# Walking a Minibinder Across an Anti-Sigma Factor Antagonist

The target is an anti-sigma factor antagonist from Streptosporangium.

Target sequence: MTLVSLTCQYLPGGTVARVAGEVDATNSVRLLASLDQAHPRPQEPLLLDLSALTFLDSSGLRTLLDTRARLAAAEGRLHLVAPHERVRRLLDLTGLAGSFEVHHTLDEAVTAAGLQATACSGSAIA

Starting design, a 64-residue minibinder: MKKLSKDDIEYIELILERKDDFEEDFRELAEDAENGEDRKFYKKILKKMKKNFKKRKKLIEKQR

The two are predicted to dock like this:
């Protein structure tokens, strides 16, 4: 059984989810369900940190596309953050590199999504 | 032209051995699409993917 883990951090108005390990047909449906559960408001941006995702096959790619489509249907946006070089290779091989919003760092993704990196610390003004 | 690492080559070879899975998935996405824009997108990606798989396979065979 291939091992994958999902850890989430929530920002005001968005979700940061880190996928670590390997994704294939043995766990891709479970990962999709876990993402849906962790990010229950699909209209809000999902920032998916793929820096520790070391293997992805067609089942995992399908999961990314299904997630992207689910968010788009609700007018939300999927952001890929710091994809591991294997994930980048797969996106290049499949011709999907231009079809996802990809950011090198979490800070870039947070800015692009219109979120604040430390949202609670900004309460000093109003 | 940047040379691929050993790990990159091994991963790409694993993906290429399963290229039929990728092609089938995108064929299904295109067939199931509810509108012409999504259908065009998935068909375009399927075309690109087939070309890229062929090109990368040749490149890796030259590097051994």
């Amino acid at each position: 059984m291939t091992l994958v883990s999902l850890t989430c951090q929530y920002l005001p108005g968005g979700t940061v989810a880190r996928v670590a390990g390997e994704v294939d047909a043995t766990n891709s449906v479970r990962l999709l369900a876990s993402l849906d559960q962790a990010h229950p408001r699909p209209q809000e941006p999902l920032l998916l940190d793929l820096s520790a995702l070391t293997f992805l096959d067609s089942s995992g790619l399908r999961t990314l596309l299904d997630t992207r489509a689910r968010l788009a249907a609700a007018e939300g946006r999927l952001h890929l953050v710091a994809p591991h070089e294997r994930v980048r290779r797969l996106l290049d091989l499949t011709g999907l590199a231009g079809s996802f919003e990809v950011h090198h760092t979490l800070d870039e993704a947070v800015t692009a999504a219109g979120l604040q990196a430390t949202a609670c610390s900004g309460s000093a003004i109003a | 032209m940047k040379k691929l690492s050993k790990d990159d080559i091994e991963y790409i070879e694993l993906i290429l051995e399963r290229k039929d899975d990728f092609e089938e998935d995108f064929r299904e996405l295109a067939e199931d699409a509810e509108n012409g824009e999504d259908r065009k997108f998935y068909k375009k990606i399927l075309k690109k993917m087939k070309k890229n798989f062929k090109k990368r396979k040749k490149l890796i065979e030259k590097q051994r």

Every structure and every change in binding described here was computed with a structure prediction model, which judged the interface; nothing was measured in a lab.

## Helix 1 beside F55, R86 and R89

The first step combined two mutations on the binder's helix 1, Y11W and D21Y. Together they were predicted to strongly destabilize the complex, so the starting design remained the current lead. In that design, binder Y11 lay against target F55, R86 and R89, and its side chain H-bonded to the backbone of target L56. Binder D21 made only passing contact with target S58. The model could not place the variant reliably, so its new contacts cannot be read. Tryptophan keeps an aromatic ring but lacks tyrosine's hydroxyl, which may have mattered at position 11. Because D21Y came along with it, the blame cannot be assigned.

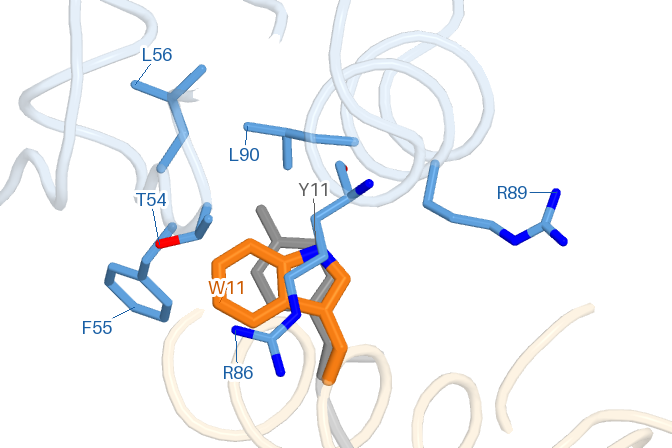
Close-up of Y11W, laid onto the earlier design's pose, near target F55, L56, R86 and R89, with the old side chain gray, the new one orange and the target's residues blue. These views use one predicted model apiece and draw its polar contacts as dashes; a bond that most other predictions lack is treated as absent in the text.

The next step returned to Y11 and changed its neighbor too: Y11T and I12G. This pair was predicted to bind worse, and the current lead stayed as it was. Binder I12 had rested against target R89 and L93, next to the contacts Y11 made with F55, R86, R89 and L56. Again the variant had no dependable placement. Threonine keeps a hydroxyl but has no ring, and glycine has no side chain at all, so the likely problem was lost contact area. The step cannot say which loss cost more.

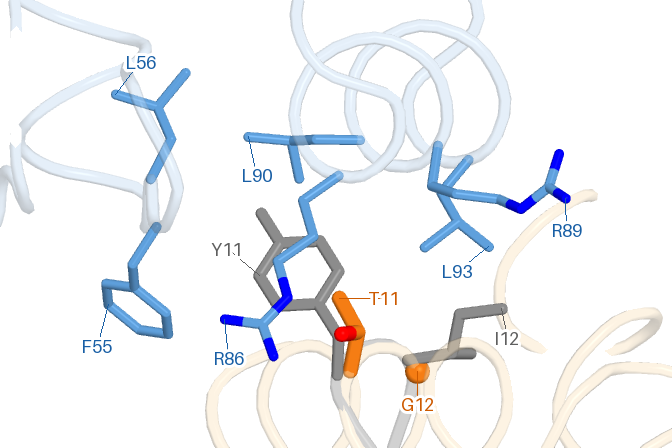
Close-up of Y11T and I12G, laid onto the earlier design's pose, near target F55, L56, R86, R89, L90 and L93.

The third step paired L14F on helix 1 with I45M on helix 2. Binding was expected to stay about the same, and neither mutation was carried forward. Binder L14 had only brushed target F55, whereas F14 settled firmly against it. At position 45, methionine kept isoleucine's contact with target L96. Elsewhere, binder R18 lost its salt bridge with target D57, and N52 lost its H-bond to the backbone of target L93. The gain at F55 and these losses may have roughly cancelled.

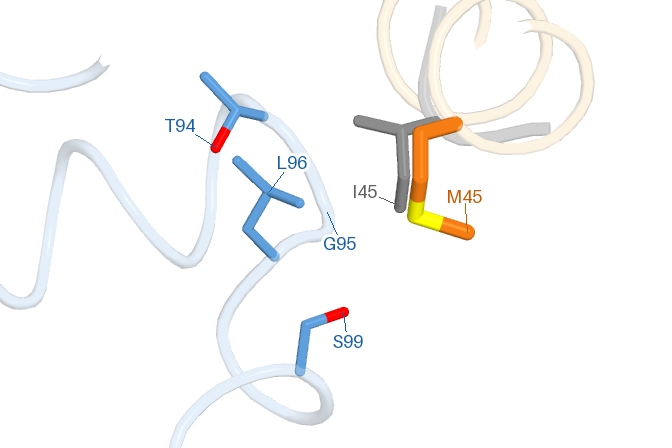
Close-up of I45M near target T94, G95, L96 and S99.

## The F22 site and its surroundings

Next came R18N and F22P, both on helix 1. The pair was predicted to destabilize the complex severely, and the current lead was unchanged. Binder R18 had formed a salt bridge with target D57. Binder F22 had been surrounded by target D57, S58, L61, L90 and T94, one of the broadest sets of contacts in the design. No trustworthy pose emerged for the variant. Proline removes the aromatic ring and also fits poorly inside a helix, so it is a plausible culprit, but the loss of arginine's charge at position 18 was never tested separately here.

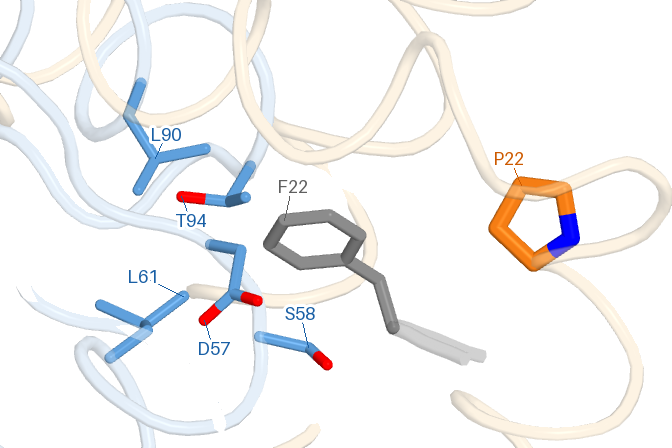
Close-up of F22P, laid onto the earlier design's pose, near target D57, S58, L61, L90 and T94.

The following step made D8E on helix 1 and R56N on helix 2. It was predicted to boost binding, and both mutations were carried into a new current lead. The contacts do not explain why. Like D8, E8 formed a salt bridge with target R89 while sitting near the like-charged target E85. N56 touched target L93 just as R56 had. The one recorded change elsewhere was a loss, the salt bridge between binder R18 and target D57. Nothing shows whether one mutation or both brought the improvement.

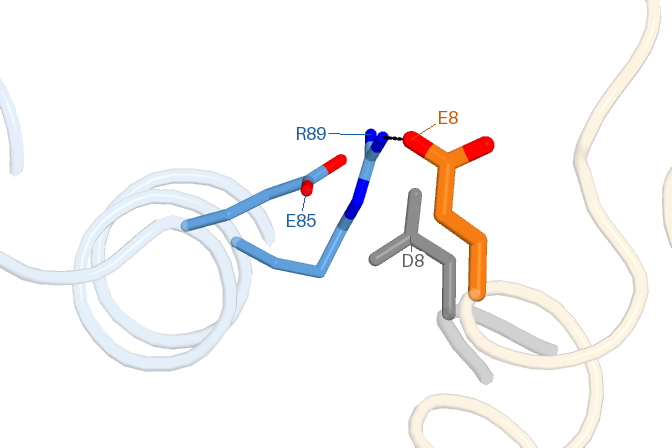
Close-up of D8E near target E85 and R89.

Working from this new lead, the next step tried I12A and F22Q. The combination was predicted to diminish binding greatly, and it was dropped. Before the change, binder I12 rested against target R89 and L93, while F22 still filled its place among D57, S58, L61, L90 and T94. The variant's placement was too uncertain to describe. Glutamine puts a polar group where a greasy ring had met two leucines, which probably suited the site poorly. Alanine also shrank the side chain at position 12, so the two effects remain tangled.

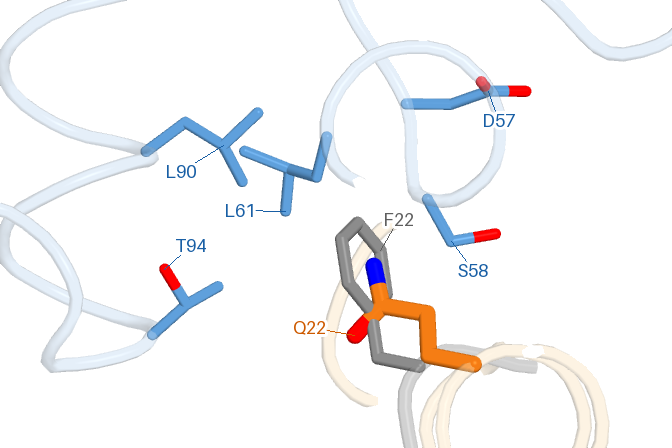
Close-up of F22Q near target D57, S58, L61, L90 and T94.

Farther along helix 1, the next step changed F26M and L29K. Much weaker binding was predicted, and the current lead held. Binder F26 had lain against target L61, L65 and L96, and L29 against target R62. The model gave no reliable view of the replacements. Lysine would have brought a positive charge toward the positive R62, a likely handicap, but losing the phenylalanine ring could have been just as costly. The paired design leaves that open.

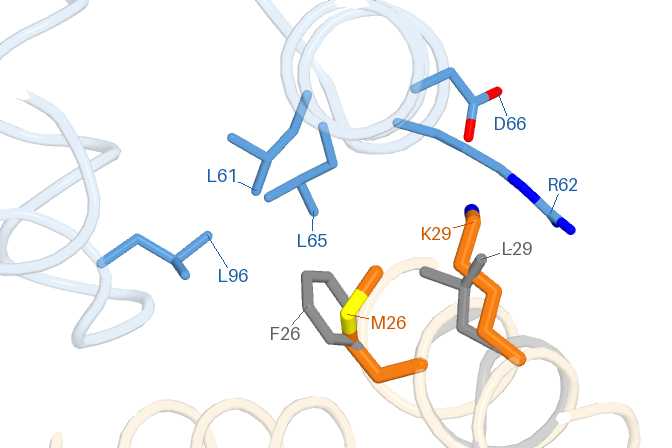
Close-up of F26M and L29K, laid onto the earlier design's pose, near target L61, R62, L65, D66 and L96.

The next step joined K2W, in the loop before helix 1, to I15F within that helix. It was expected to hurt binding badly, so neither mutation was kept. Binder K2 had no lasting contact with the target, while I15 sat against target L90 and L93. The variant could not be placed with confidence. Phenylalanine is still hydrophobic but larger than isoleucine, so crowding beside the two leucines is a possible cause. An effect of the new tryptophan cannot be excluded.

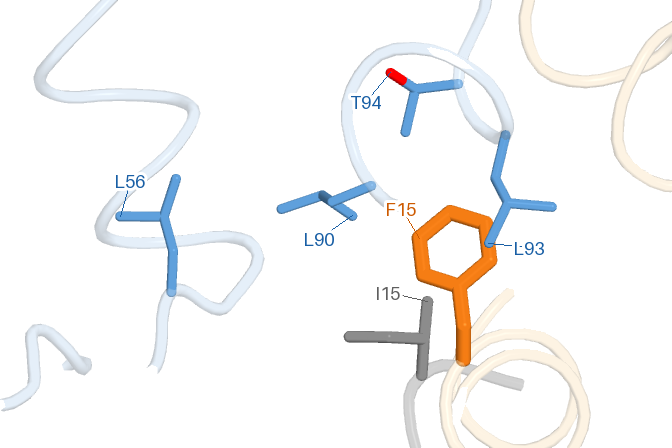
Close-up of I15F near target L56, L90, L93 and T94.

## From R62 to the L93 edge

On helix 1, D25K was then combined with K48L on helix 2. Predicted binding barely moved, and the current lead was retained. Binder D25 had H-bonded to target S58; K25 instead lay against S58 and R62. L48 kept the contact with target G95 that K48 had made. Elsewhere, binder D32 gained a salt bridge with target R62, and F41 gained contact with target L96. These additions may have offset the loss of the aspartate's H-bond and negative charge.

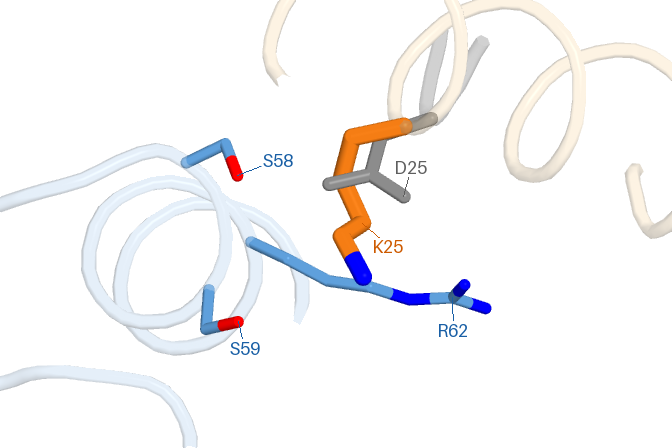
Close-up of D25K near target S58, S59 and R62.

The next step placed D21Y on helix 1 together with F53Q on helix 2. The complex was predicted to be strongly destabilized, and the current lead survived intact. Binder D21 had scarcely met target S58, while F53 had rested against target L93. No dependable contacts could be read for the variant. Swapping a hydrophobic ring for a polar glutamine next to L93 was probably unfavorable. D21Y was present in both this step and the first, each time with another change, so its own effect remains unknown.

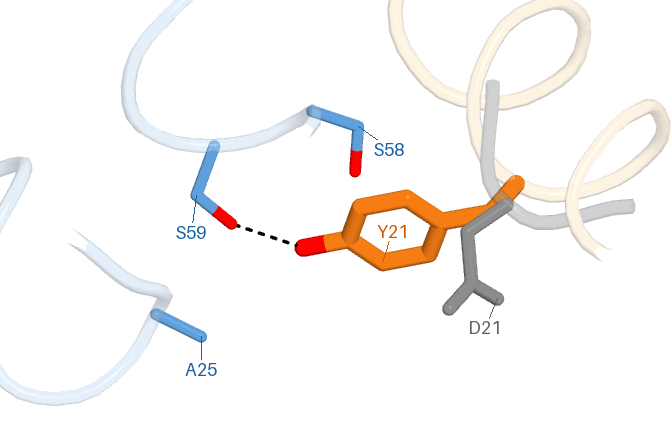
Close-up of D21Y near target A25, S58 and S59.

Position 12 came up again in the pair I12V and M49F. Binding was predicted to be far worse, and the current lead was left alone. This time the variant's contacts could be read. V12 kept target R89 but lost L93, while F49 still touched target T94 as M49 had. Binder F22 lost its contacts with target L61 and T94, and F26 gave up L65 while gaining T94. D32 gained a salt bridge with target R62. The disturbance around F22 probably outweighed the gains, though the step does not show which mutation caused it.

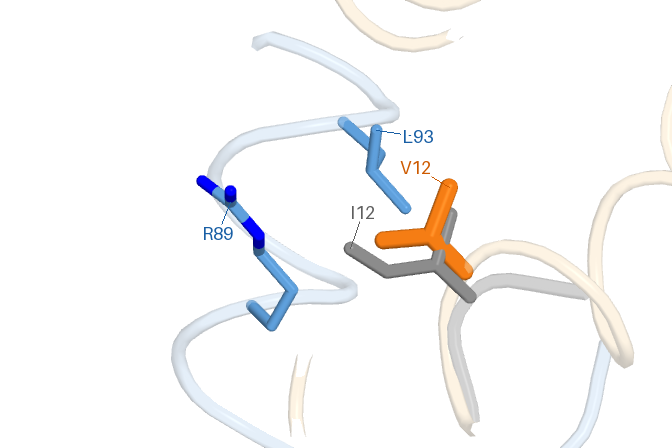
Close-up of I12V near target R89 and L93.

The next step set F22I beside K48L. Its predicted effect was a severe loss of binding, so it was not carried forward. Binder F22 still held its place among target D57, S58, L61, L90 and T94, and K48 lay against target G95. The new pose was too uncertain to interpret. Isoleucine is hydrophobic but not aromatic, so the missing ring may have been the problem. K48L had been nearly neutral alongside D25K, which shifts suspicion toward F22I without proving it.

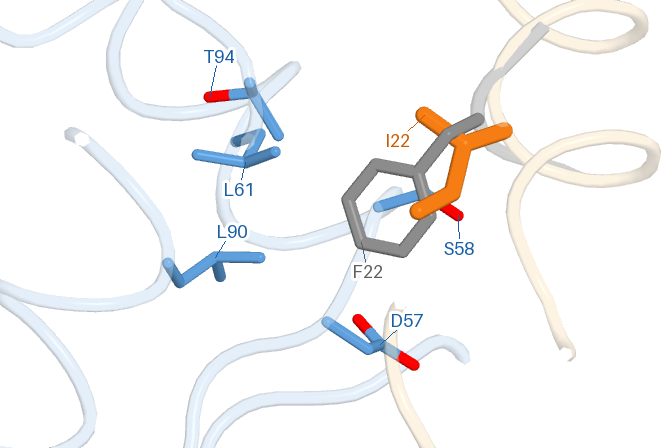
Close-up of F22I near target D57, S58, L61, L90 and T94.

Another pair on helix 1 followed, R18H with F22M. It was predicted to bind much worse, and the current lead remained in place. In this lead, binder R18 made only slight contact with target F55 and D57, while F22 kept its five neighbors. The variant again lacked a reliable placement. Methionine is hydrophobic and flexible but has no ring, so it may have filled the F22 site poorly. The share owed to R18H cannot be separated.

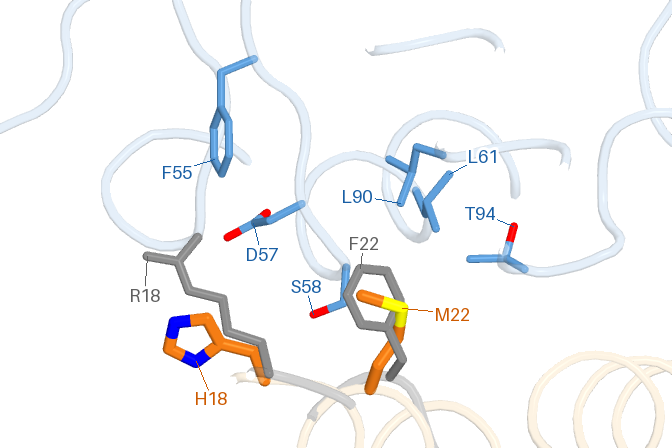
Close-up of F22M and R18H near target F55, D57, S58, L61, L90 and T94.

## The arginines R62, R86 and R89

I12T and D25Q were introduced together on helix 1. The pair was predicted to stabilize the complex by a large margin, and both mutations entered the new current lead. T12 H-bonded to target R89 and still touched L93, where I12 had offered only hydrophobic contact. Q25 touched target S58 and H-bonded to R62; D25 had H-bonded to S58. Around them, binder L4 reached R89, Y11 gained contact with L90, and N56 H-bonded to R89, while E8 lost its salt bridge with R89. Polar side chains that could H-bond to the arginines probably helped, but the two mutations were not separated.

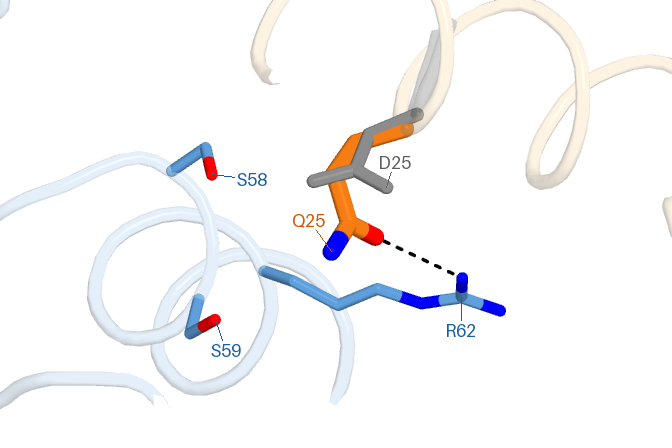
Close-up of D25Q near target S58, S59 and R62.

With that lead in hand, the next step tried Y11R on helix 1 and F53A on helix 2. Binding was expected to suffer greatly, and the lead was kept. Binder Y11 now touched target F55, R86, R89 and L90 and still H-bonded to the backbone of L56; F53 rested against target L93. The model gave no firm pose for the variant. An arginine at position 11 would have added positive charge beside R86 and R89, a likely source of repulsion. Alanine also removed most of the side chain facing L93.

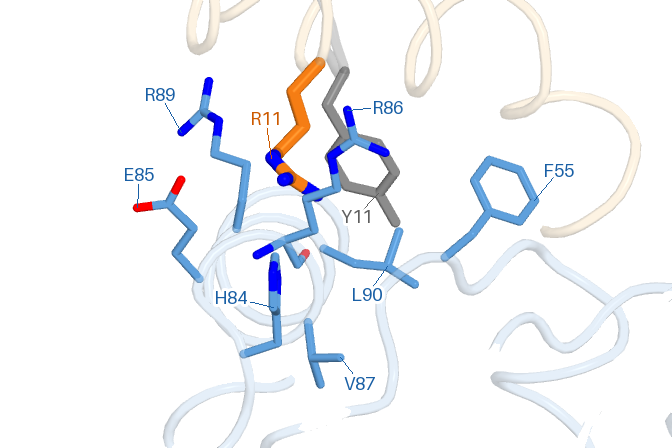
Close-up of Y11R, laid onto the earlier design's pose, near target F55, E85, R86, R89 and L90.

Two acidic positions on helix 1 changed next, through D7E and D21N. The pair was predicted to diminish binding, and it was set aside. Binder D7 had formed a salt bridge with target R86 despite lying near the like-charged E85. E7 stayed near E85 but lost the salt bridge. N21 met target S58 as faintly as D21 had, and Y11 lost its contact with L90. Losing the favorable charge pairing with R86 probably contributed, but no step isolated D7E.

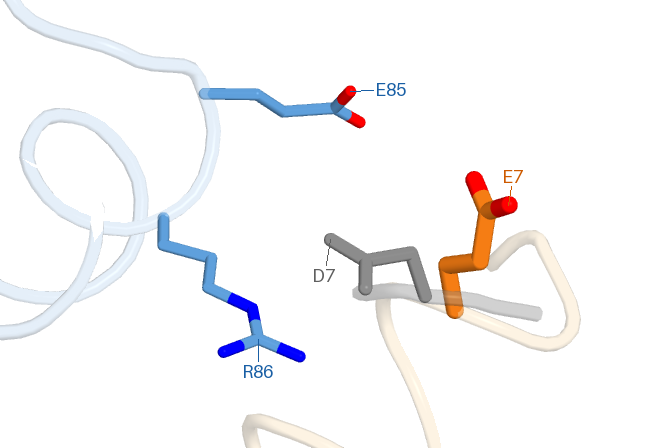
Close-up of D7E near target E85 and R86.

## Helix 2 and the neighboring end of helix 1

On helix 2, I45V was tried with N52Q. The complex was predicted to be strongly destabilized, and the current lead did not change. V45 still touched target L96. The side chain of N52 had H-bonded to the backbone of target D92 and L93; Q52 lost those H-bonds and lay against L93, T94 and G95 instead. Nearby, Y11 lost L90, F41 lost S99, and F53 lost L93. Glutamine carries the same kind of polar group on a longer side chain, so length may have mattered, though I45V was changed too.

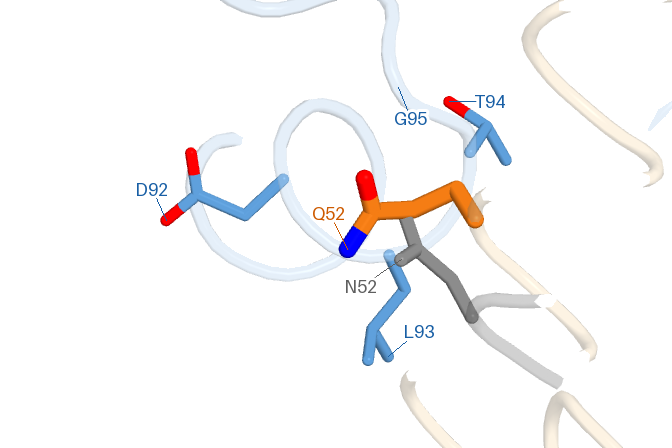
Close-up of N52Q near target D92, L93, T94 and G95.

The next step combined M1F at the start of the chain with L14E on helix 1. Predicted binding was essentially unchanged, and neither mutation was adopted. Position 1 had no lasting target contact before or after. L14 had none in this lead either, but E14 formed a salt bridge with target R86. In exchange, D7 lost its own salt bridge with R86, and Y11 lost both F55 and its H-bond to the backbone of L56 while gaining contact with E85. The new charge pairing may have been balanced by these losses.

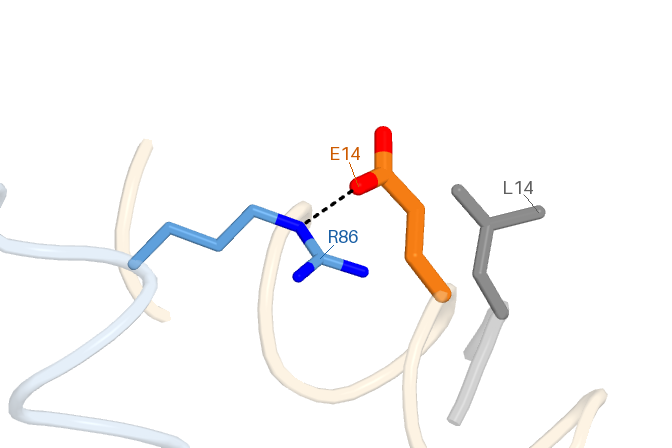
Close-up of L14E near target R86.

Y11I and F53Y were then tested together. They were predicted to make binding far worse, and the current lead stood. Y11 had kept its contacts with target F55, R86, R89 and L90 and its H-bond to the backbone of L56, while F53 had lain against L93. The variant's new contacts could not be resolved. Isoleucine has neither a ring nor a polar group, which probably left much of tyrosine's role unfilled. F53Y added a hydroxyl on the other helix, and its share is unknown.

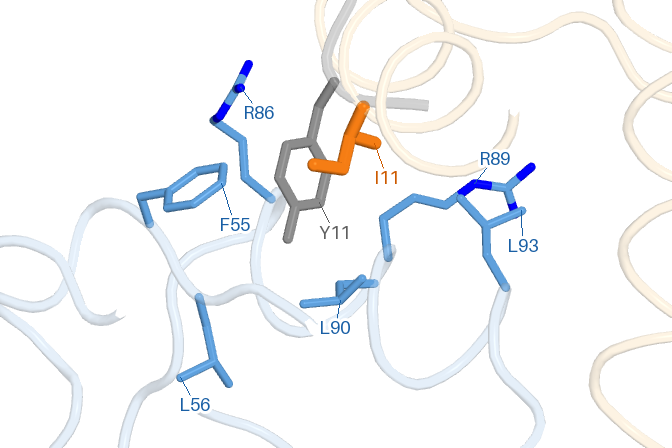
Close-up of Y11I near target F55, L56, R86, R89, L90 and L93.

That was the last step, and the lead formed by I12T and D25Q was the overall best. It differed from the starting design by D8E, I12T, D25Q and R56N, and was predicted to bind far better.

Final design: MKKLSKDEIEYTELILERKDDFEEQFRELAEDAENGEDRKFYKKILKKMKKNFKKNKKLIEKQR

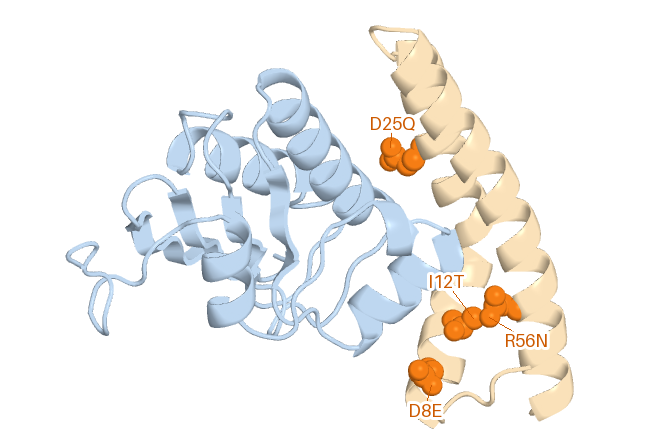
The whole final complex, with the target in pale blue, the binder in pale orange, and the side chains that differ from the start as orange spheres.

## What this target wants from a binder

The predictions favored a hydrophobic core on helix 1, facing the target's leucines. F22 was its clearest anchor: proline, glutamine, isoleucine and methionine all came out far worse there. Each arrived with another mutation, but the consistency argues for keeping phenylalanine, beside target L61 and L90. F26, against L61, L65 and L96, and I15, against L90 and L93, also look worth keeping, though each was tested only once and in a pair.

Position 11 appeared to want tyrosine, which offers both a ring for F55 and a side-chain H-bond to the backbone of L56. Tryptophan, threonine, arginine and isoleucine all lost ground, always in company with a second change.

Around R62, R86 and R89, the predictions favored polar or acidic partners. T12 and N56 H-bonded to R89, Q25 to R62, and D7, E28 and D32 formed salt bridges with R86 or R62. At position 12, glycine, alanine and valine came in losing pairs and threonine in a strongly winning one, so a small polar side chain looks promising but is not proven. At position 25, glutamine was part of that same winning pair, while lysine was part of a neutral one.

On helix 2, N52 and its H-bonds to the backbone of D92 and L93 seem worth preserving, as does F53 against L93; glutamine, alanine and tyrosine at position 53 all came in losing pairs. Positions 14 and 48 looked more tolerant, and methionine at position 45 was acceptable in a neutral pair.

The predictions therefore advise against giving up the ring at F22 or Y11, placing arginine at position 11 beside R86 and R89, or lengthening N52. A useful next test would be to make I12T and D25Q separately, and likewise D8E and R56N, because the gains from each pair remain unassigned.